The target was a bacterial SCP2 domain-containing protein, possibly a single domain of a longer chain. Its binding site was a mostly helical surface where hydrophobic side chains lay among several lysines, next to a short loop.

Target sequence: MAKLDVFSEAWCRAWEDKVKASKDFAVYNKGWQGDIGCVMLKDPAANVAEDQYLYLDFEDGVVNGIRMVDKETAENSKFVISGPYVRWKQVANRELDAVKGMMQGKLKLKGNLPYVVKYLKGVQESIRCLTEVDSKFPDD

Starting minibinder: GIVVYLDPNSPDFLSDTLEALKKAKEEIDSSPNGEDLEVEFYFGDDPPVIFTPEQVDQAILFLASLQ

This is the structural model for those sequences.
């Protein structure tokens, strides 16, 4: 199967399918309430010409959706995580733990950080599922 | 249960969080019914977040690995 362009609808569907299939995620994310908006700030040098907005609709261990959205949808989420594209690529490649990044200020969180820490294994498992998607990053 | 207050603006927030979790763990371990204790974390003005003893253990292991 050809690599899937990051920020594409096909990429979102593939990632969503991997997380839905993860029994570990269902367990680790049990009890989670609140949608998640991700703001990936543009980096023209890395071929990311515009800010990108991702929406993660997780609820009580169930994946309701992973999709590319507009700015308003992402920024009105219960949890909003923002940062430069390079930080998000580091997260996706498991070079930066997302929760550690939030605690160190490498990613900015609008929302309750202890709540995110409570579900840290769920966050980590959702990213592990992304490593199973054959992703093509814009600056590859 | 056990109540923890964390300063969201502390330059030592990561280490303060780890130490608070370790203190909560000591109280859990020293209590006859420690497995039934819950830990309420207050972070600034946000509503408290409730951790179970297992979640405390998991958070300690994770944060300690970052040191």
């Amino acid at each position: 199967m050809a690599k899937l362009d990051v920020f594409s609808e096909a990429w979102c569907r593939a990632w969503e399918d991997k997380v839905k299939a993860s029994k570990d995620f269902a367990v680790y994310n049990k009890g989670w309430q609140g949608d998640i908006g991700c703001v990936m700030l543009k980096d023209p040098a890395a071929n990311v010409a515009e800010d990108q907005y991702l929406y993660l609709d997780f609820e009580d261990g169930v994946v309701n959706g992973i999709r590319m959205v507009d700015k308003e949808t992402a920024e009105n989420s219960k949890f909003v995580i923002s940062g430069p594209y390079v930080r998000w690529k580091q997260v996706a490649n498991r070079e930066l733990d997302a929760v550690k990044g939030m605690m160190q200020g490498k990613l900015k969180l609008k929302g309750n950080l202890p709540y995110v820490v409570k579900y840290l294994k769920g966050v980590q498992e959702s990213i592990r599922c992304l490593t199973e998607v054959d992703s093509k990053f814009p600056d590859d | 249960g056990i109540v923890v207050y964390l300063d969201p603006n502390s330059p030592d927030f990561l280490s303060d969080t780890l130490e608070a979790l370790k203190k909560a763990k000591e109280e859990i371990d020293s209590s006859p019914n420690g497995e039934d204790l819950e830990v309420e974390f207050y972070f600034g003005d946000d509503p408290p977040v409730i951790f179970t003893p297992e979640q405390v253990d998991q958070a300690i292991l994770f944060l300690a690995s970052l040191q």

The binder had 67 residues, and every residue numbered higher than that below belongs to the target. All structures and binding outcomes here came from computational prediction, and none was measured. Each design was made from, and compared with, the best one so far, called the parent sequence.

## Design 1: D46N, Q55Y

Relative to the starting sequence, D46N with Q55Y lowered predicted affinity. The binder's loop residue D46 had rested against target N112, and Q55 in helix 2 against K118. The variant could not be placed reliably, so its contacts offered no explanation, and both substitutions were dropped.

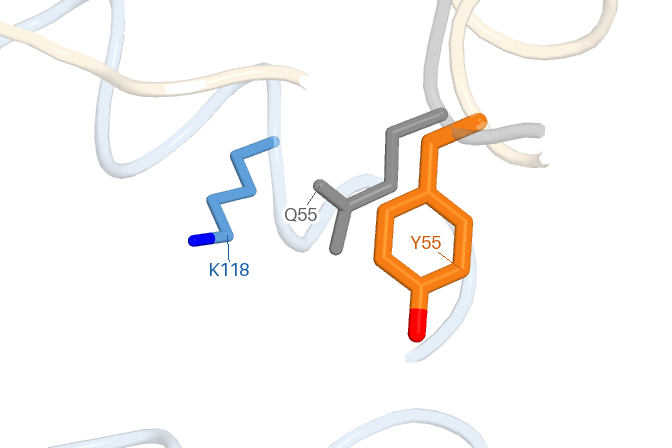
Q55Y overlaid on the parent's pose near target K118, with the old side chain gray, the new one orange and target residues blue. Throughout, dashed lines are the polar contacts of just the one model drawn; the discussion ignores those that don't recur across predictions.

## Design 2: Q55E, Q58Y, L61E

Computationally, the binder carrying Q55E, Q58Y and L61E in helix 2 bound more favorably, and it became the parent sequence. E55 stayed against K118 and added a salt bridge, Y58 kept the contact with K121, and position 61 made no lasting contact before or after. Target N112 also traded a hydrogen bond with binder P47 for one with D46. Charge pairing plausibly helped, though no substitution was isolated.

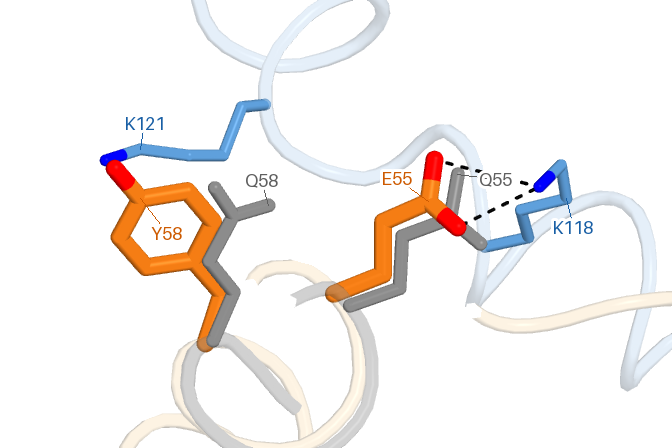
Q55E and Q58Y beside target K118 and K121.

## Design 3: L14V

Predicted binding improved with L14V, which was carried forward. This helix 1 residue kept its contact with M103 and also reached L113. Binder T17, F41 and Y58 gained contacts while F13 and F62 lost some, suggesting that the smaller side chain let the interface settle differently.

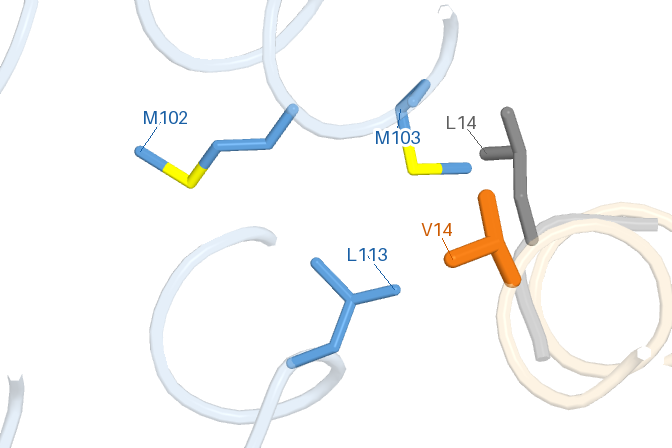
L14V near target M102, M103 and L113, with the old binder overlaid on the new pose.

## Design 4: L21Y, V49L, F62V

Bearing L21Y, V49L and F62V, the binder was predicted to bind far less strongly and was discarded. In the parent, L21 in helix 1 grazed V117, V49 in strand 3 met Y115 and K118, and F62 in helix 2 lay against D97, K100, L120 and Q124. No dependable pose emerged to show which change mattered.

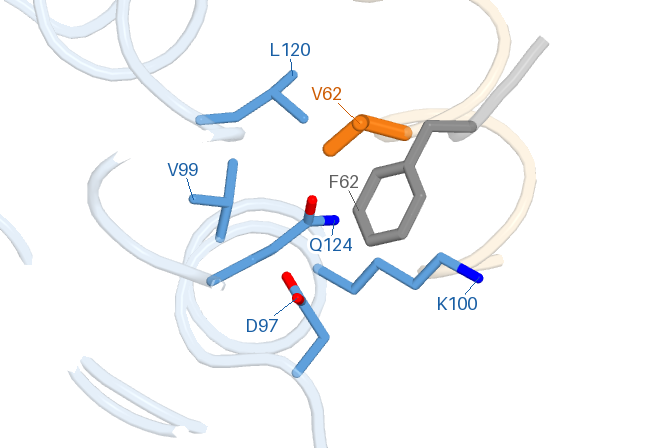
F62V overlaid on the parent's pose among target D97, V99, K100, L120 and Q124.

## Design 5: F62I

The F62I variant was predicted to associate far less readily than the parent sequence. F62 had combined broad packing with a backbone hydrogen bond to K100, whereas isoleucine gave no trustworthy complex. Hydrophobicity alone seemed insufficient, perhaps because a short, branched side chain could not cover the same surface as the ring. F62 stayed.

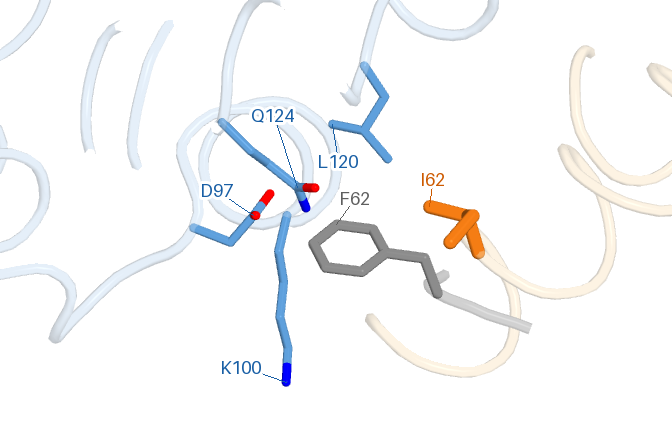
F62I with target D97, K100, L120 and Q124.

## Design 6: F51E

F51E sharply lowered predicted affinity and was rejected. F51 in strand 3 had covered P114, V117 and K118, and the variant had no reliable placement. Even with a lysine nearby, burying a carboxylate against proline and valine was probably costly.

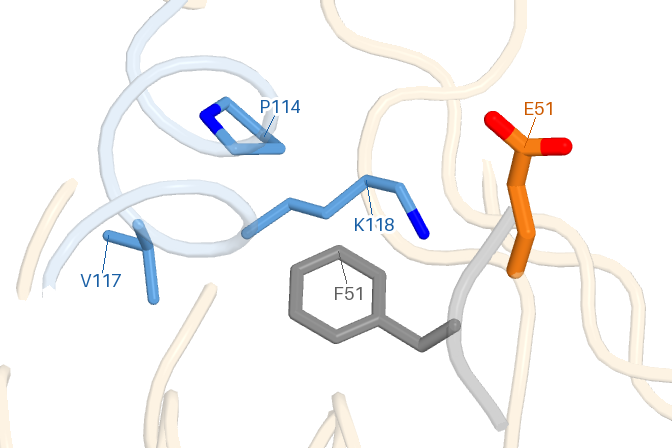
F51E overlaid on the parent's pose beside target P114, V117 and K118.

## Design 7: F41M, E55Q, S65Q

In the model, the binder carrying F41M, E55Q and S65Q bound far less favorably, so the parent stood. F41 in strand 2 had touched P114, while helix 2 supplied E55's salt bridge to K118 and S65's hydrogen bond to K100. Removing the charge may have hurt, but there was no credible pose, and the three effects could not be separated.

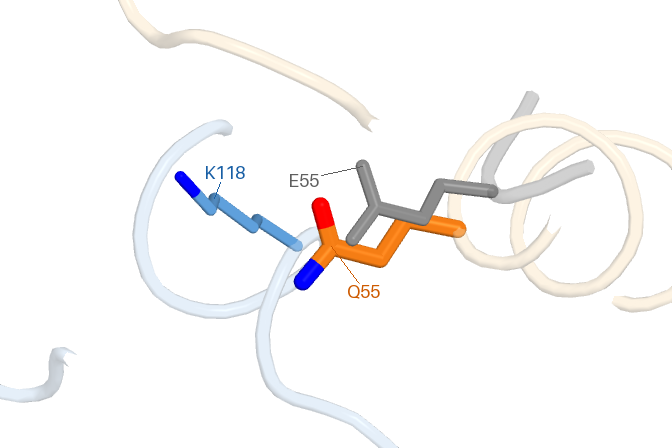
E55Q beside target K118.

## Design 8: F13H

Modelled binding improved with F13H, and it entered the parent sequence. Phenylalanine in helix 1 had sat against L113, which histidine only brushed. That reduced contact did not explain the gain.

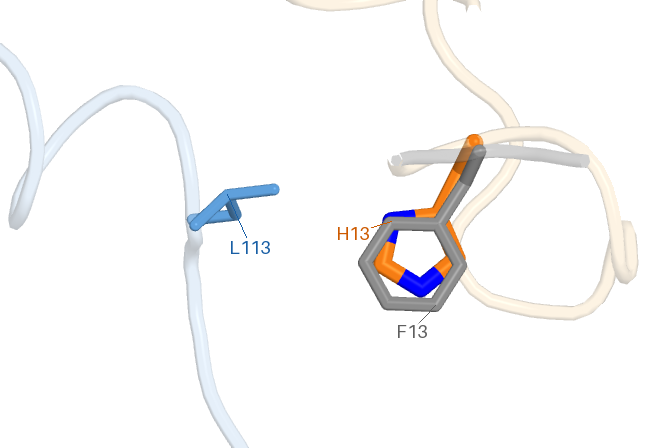
F13H beside target L113.

## Design 9: L18F, V49A, Y58F

With L18F, V49A and Y58F, predicted binding strength was about unchanged, and the parent was kept. Position 18 in helix 1 lost its faint touch on M103. A49 retained Y115 but gave up P114 and K118, and F58 kept its packing without tyrosine's hydrogen bond to Q124. A new salt bridge from binder D46 to target K78 may have offset these losses.

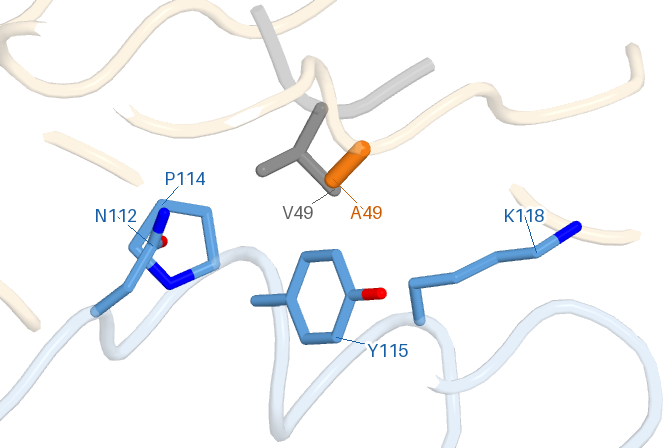
V49A with target N112, P114, Y115 and K118.

## Design 10: Q67S

The Q67S variant was expected to associate about as readily as the parent and was not adopted. Neither side chain at the binder's C-terminus engaged the target consistently, which fitted the neutral result.

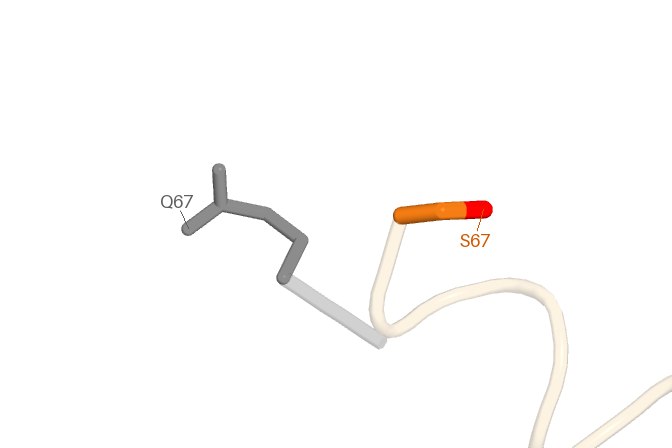
Q67S with the old binder overlaid on the new pose and no target residue close enough to draw.

## Design 11: V14E

Against the parent sequence, V14E greatly reduced predicted affinity and was dropped. Valine had nestled against M103 and L113, and glutamate left the binder without a convincing pose. These nonpolar neighbours presumably offered little compensation for stripping water from a charge.

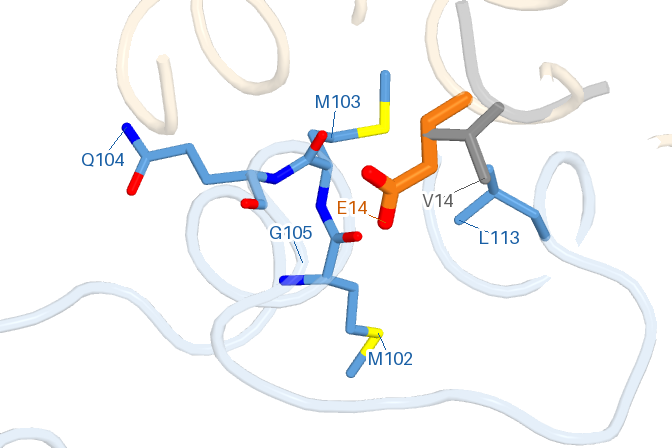
V14E overlaid on the parent's pose near target M102, M103, Q104, G105 and L113.

## Design 12: T17F

Computationally, the T17F binder bound more favorably and became the new parent. Threonine in helix 1 had contacted P114, whereas phenylalanine spanned M103, L113, P114 and V117. The ring likely filled this hydrophobic patch better, outweighing losses elsewhere that included Y58's hydrogen bond to Q124.

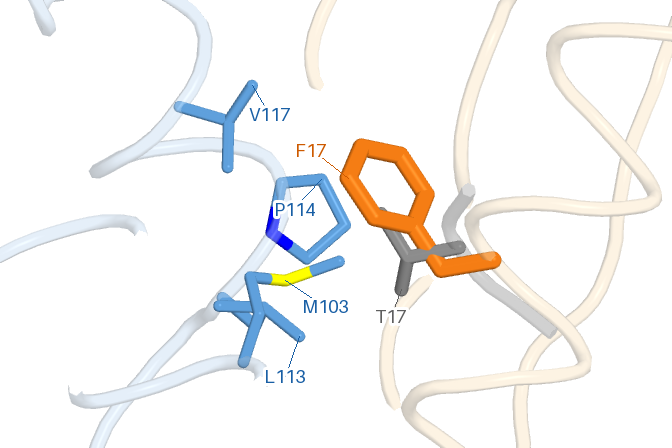
T17F with target M103, L113, P114 and V117.

## Design 13: A59I

Predicted binding was essentially unchanged by A59I, so alanine stayed. A59 in helix 2 had scarcely reached V117, while isoleucine pressed against both V117 and L120. The contacts did not reveal why this extra packing brought no benefit.

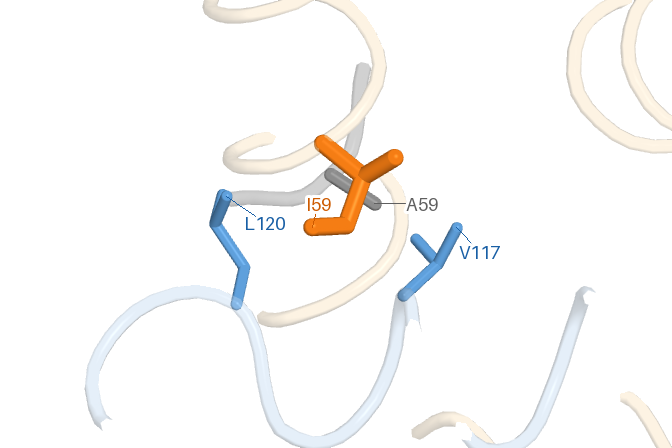
A59I beside target V117 and L120.

## Design 14: F43K

Bearing F43K, the binder was predicted to bind less strongly and was set aside. The loop phenylalanine had lain across N112, L113 and P114, but lysine only skimmed N112, and binder V14 and F41 also lost contacts. Reduced nonpolar coverage was the likely cause.

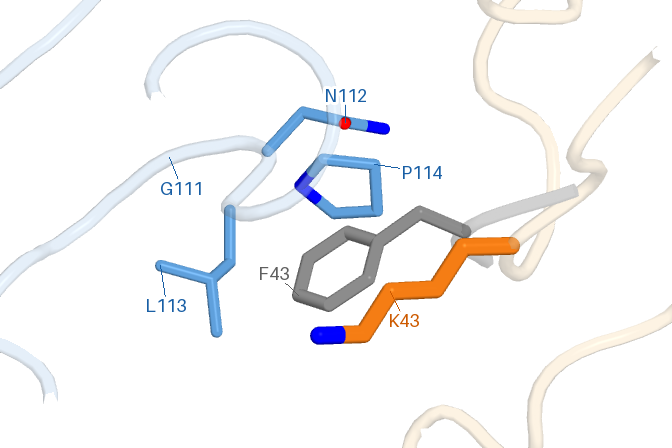
F43K with target G111, N112, L113 and P114.

## Design 15: H13F, Y58L

The variant with H13F and Y58L was predicted to associate more readily, and both substitutions were kept. The restored F13 lay against L113 and P114, while L58 held on to K121 but let go of L120. Since histidine had been preferred in design 8, either leucine drove this gain or the changed surroundings, now including F17, altered what suited position 13.

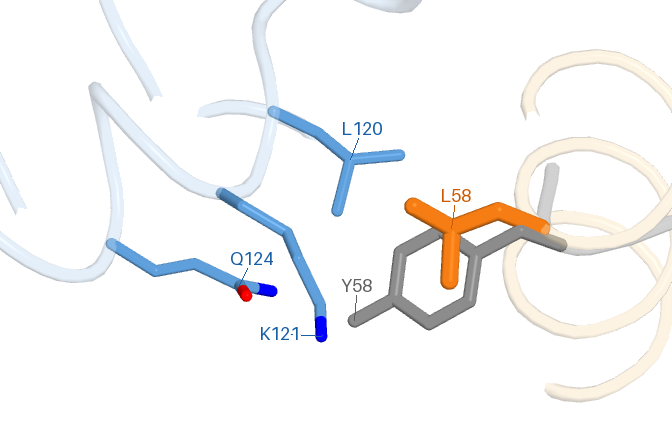
Y58L with target L120, K121 and Q124.

## Design 16: V14M, D46L, S65Y

Together, V14M, D46L and S65Y lowered predicted affinity steeply, and none was retained. M14 added L113 to its M103 contact, but L46 and Y65 merely grazed N112 and K100, where D46 and S65 had made hydrogen bonds. Losing those bonds, along with some packing by F13, F43 and F51, may have outweighed the addition.

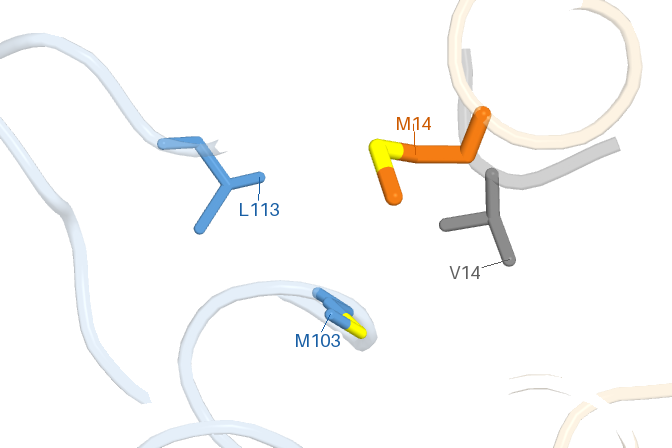
V14M beside target M103 and L113.

## Design 17: F17E

In the prediction, the F17E binder bound far less favorably, so F17 remained. Firm contact with P114 and V117 gave way to glancing contact with those residues and M103, and binder F51 lost P114. As at position 51, an acid seemed poorly matched to this nonpolar surface.

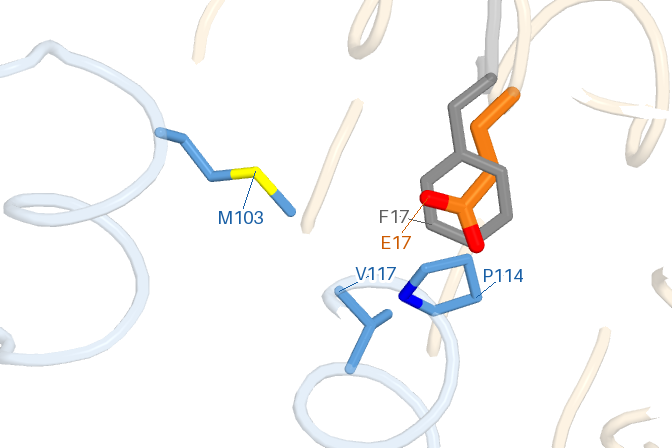
F17E with target M103, P114 and V117.

## Design 18: V14N, F43I, F51Y

Computed binding stayed about level with V14N, F43I and F51Y, leaving the parent in place. N14 and Y51 preserved their predecessors' packing and added hydrogen bonds to the target backbone, N14 at M103 and Y51 at P114 and K118. I43 kept P114 but lost N112. Gains and losses may have cancelled.

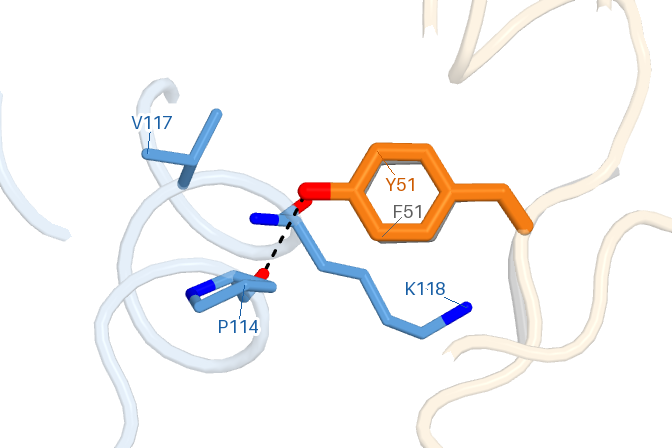
F51Y beside target P114, V117 and K118.

## Design 19: V14E

Bearing V14E, this time in the parent from design 15, the binder was predicted to bind less strongly, and valine was retained. Glutamate still lay against M103, as valine had, and F43 and F51 even gained contacts. Packing therefore did not explain the decline, but a charge beside methionine could have. The penalty was milder than in design 11.

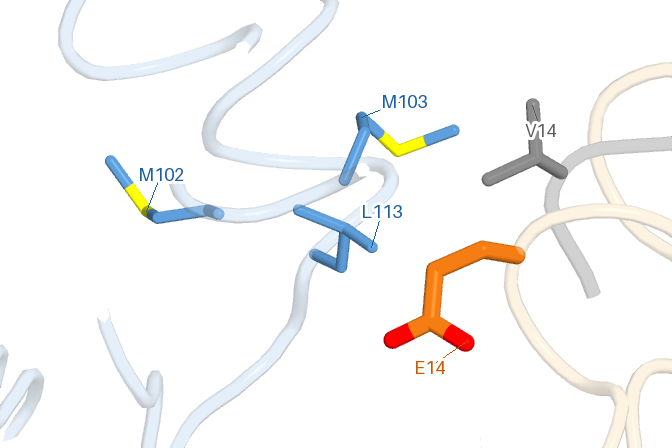
V14E with target M102, M103 and L113.

## What the predictions favored

The best sequence was design 15, which carried L14V, T17F, Q55E, Q58L and L61E. It had a confidently modelled interface and was predicted to bind far better than the start.

Final binder: GIVVYLDPNSPDFVSDFLEALKKAKEEIDSSPNGEDLEVEFYFGDDPPVIFTPEEVDLAIEFLASLQ

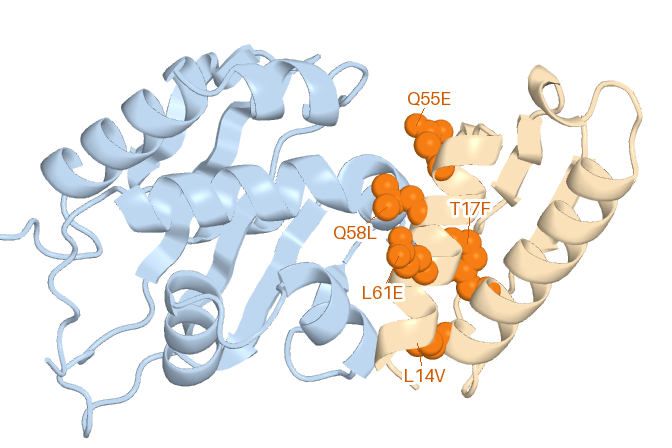
The final complex, with the target pale blue, the binder pale orange and side chains that differ from the start as orange spheres.

The predictions favored nonpolar coverage of target M103, L113, P114, V117 and L120. Phenylalanines at binder positions 17, 43, 51 and 62 carried much of the interface, with a compact valine preferred at 14. Position 62 appeared to need its ring, while N14, I43 and Y51 were tolerated in combination. The preference at 13 remained ambiguous.

Around that core, the favored sequence paired E55 with K118, placed L58 against K121, and used short polar side chains for hydrogen bonds, D46 to N112 and S65 to K100. These positions were only changed in combinations, so their individual value was less certain.

The changes to avoid were charges at 14, 17, 43 or 51 and smaller branched residues at 62. Extra bulk at 59 and a serine at the terminus brought no predicted advantage.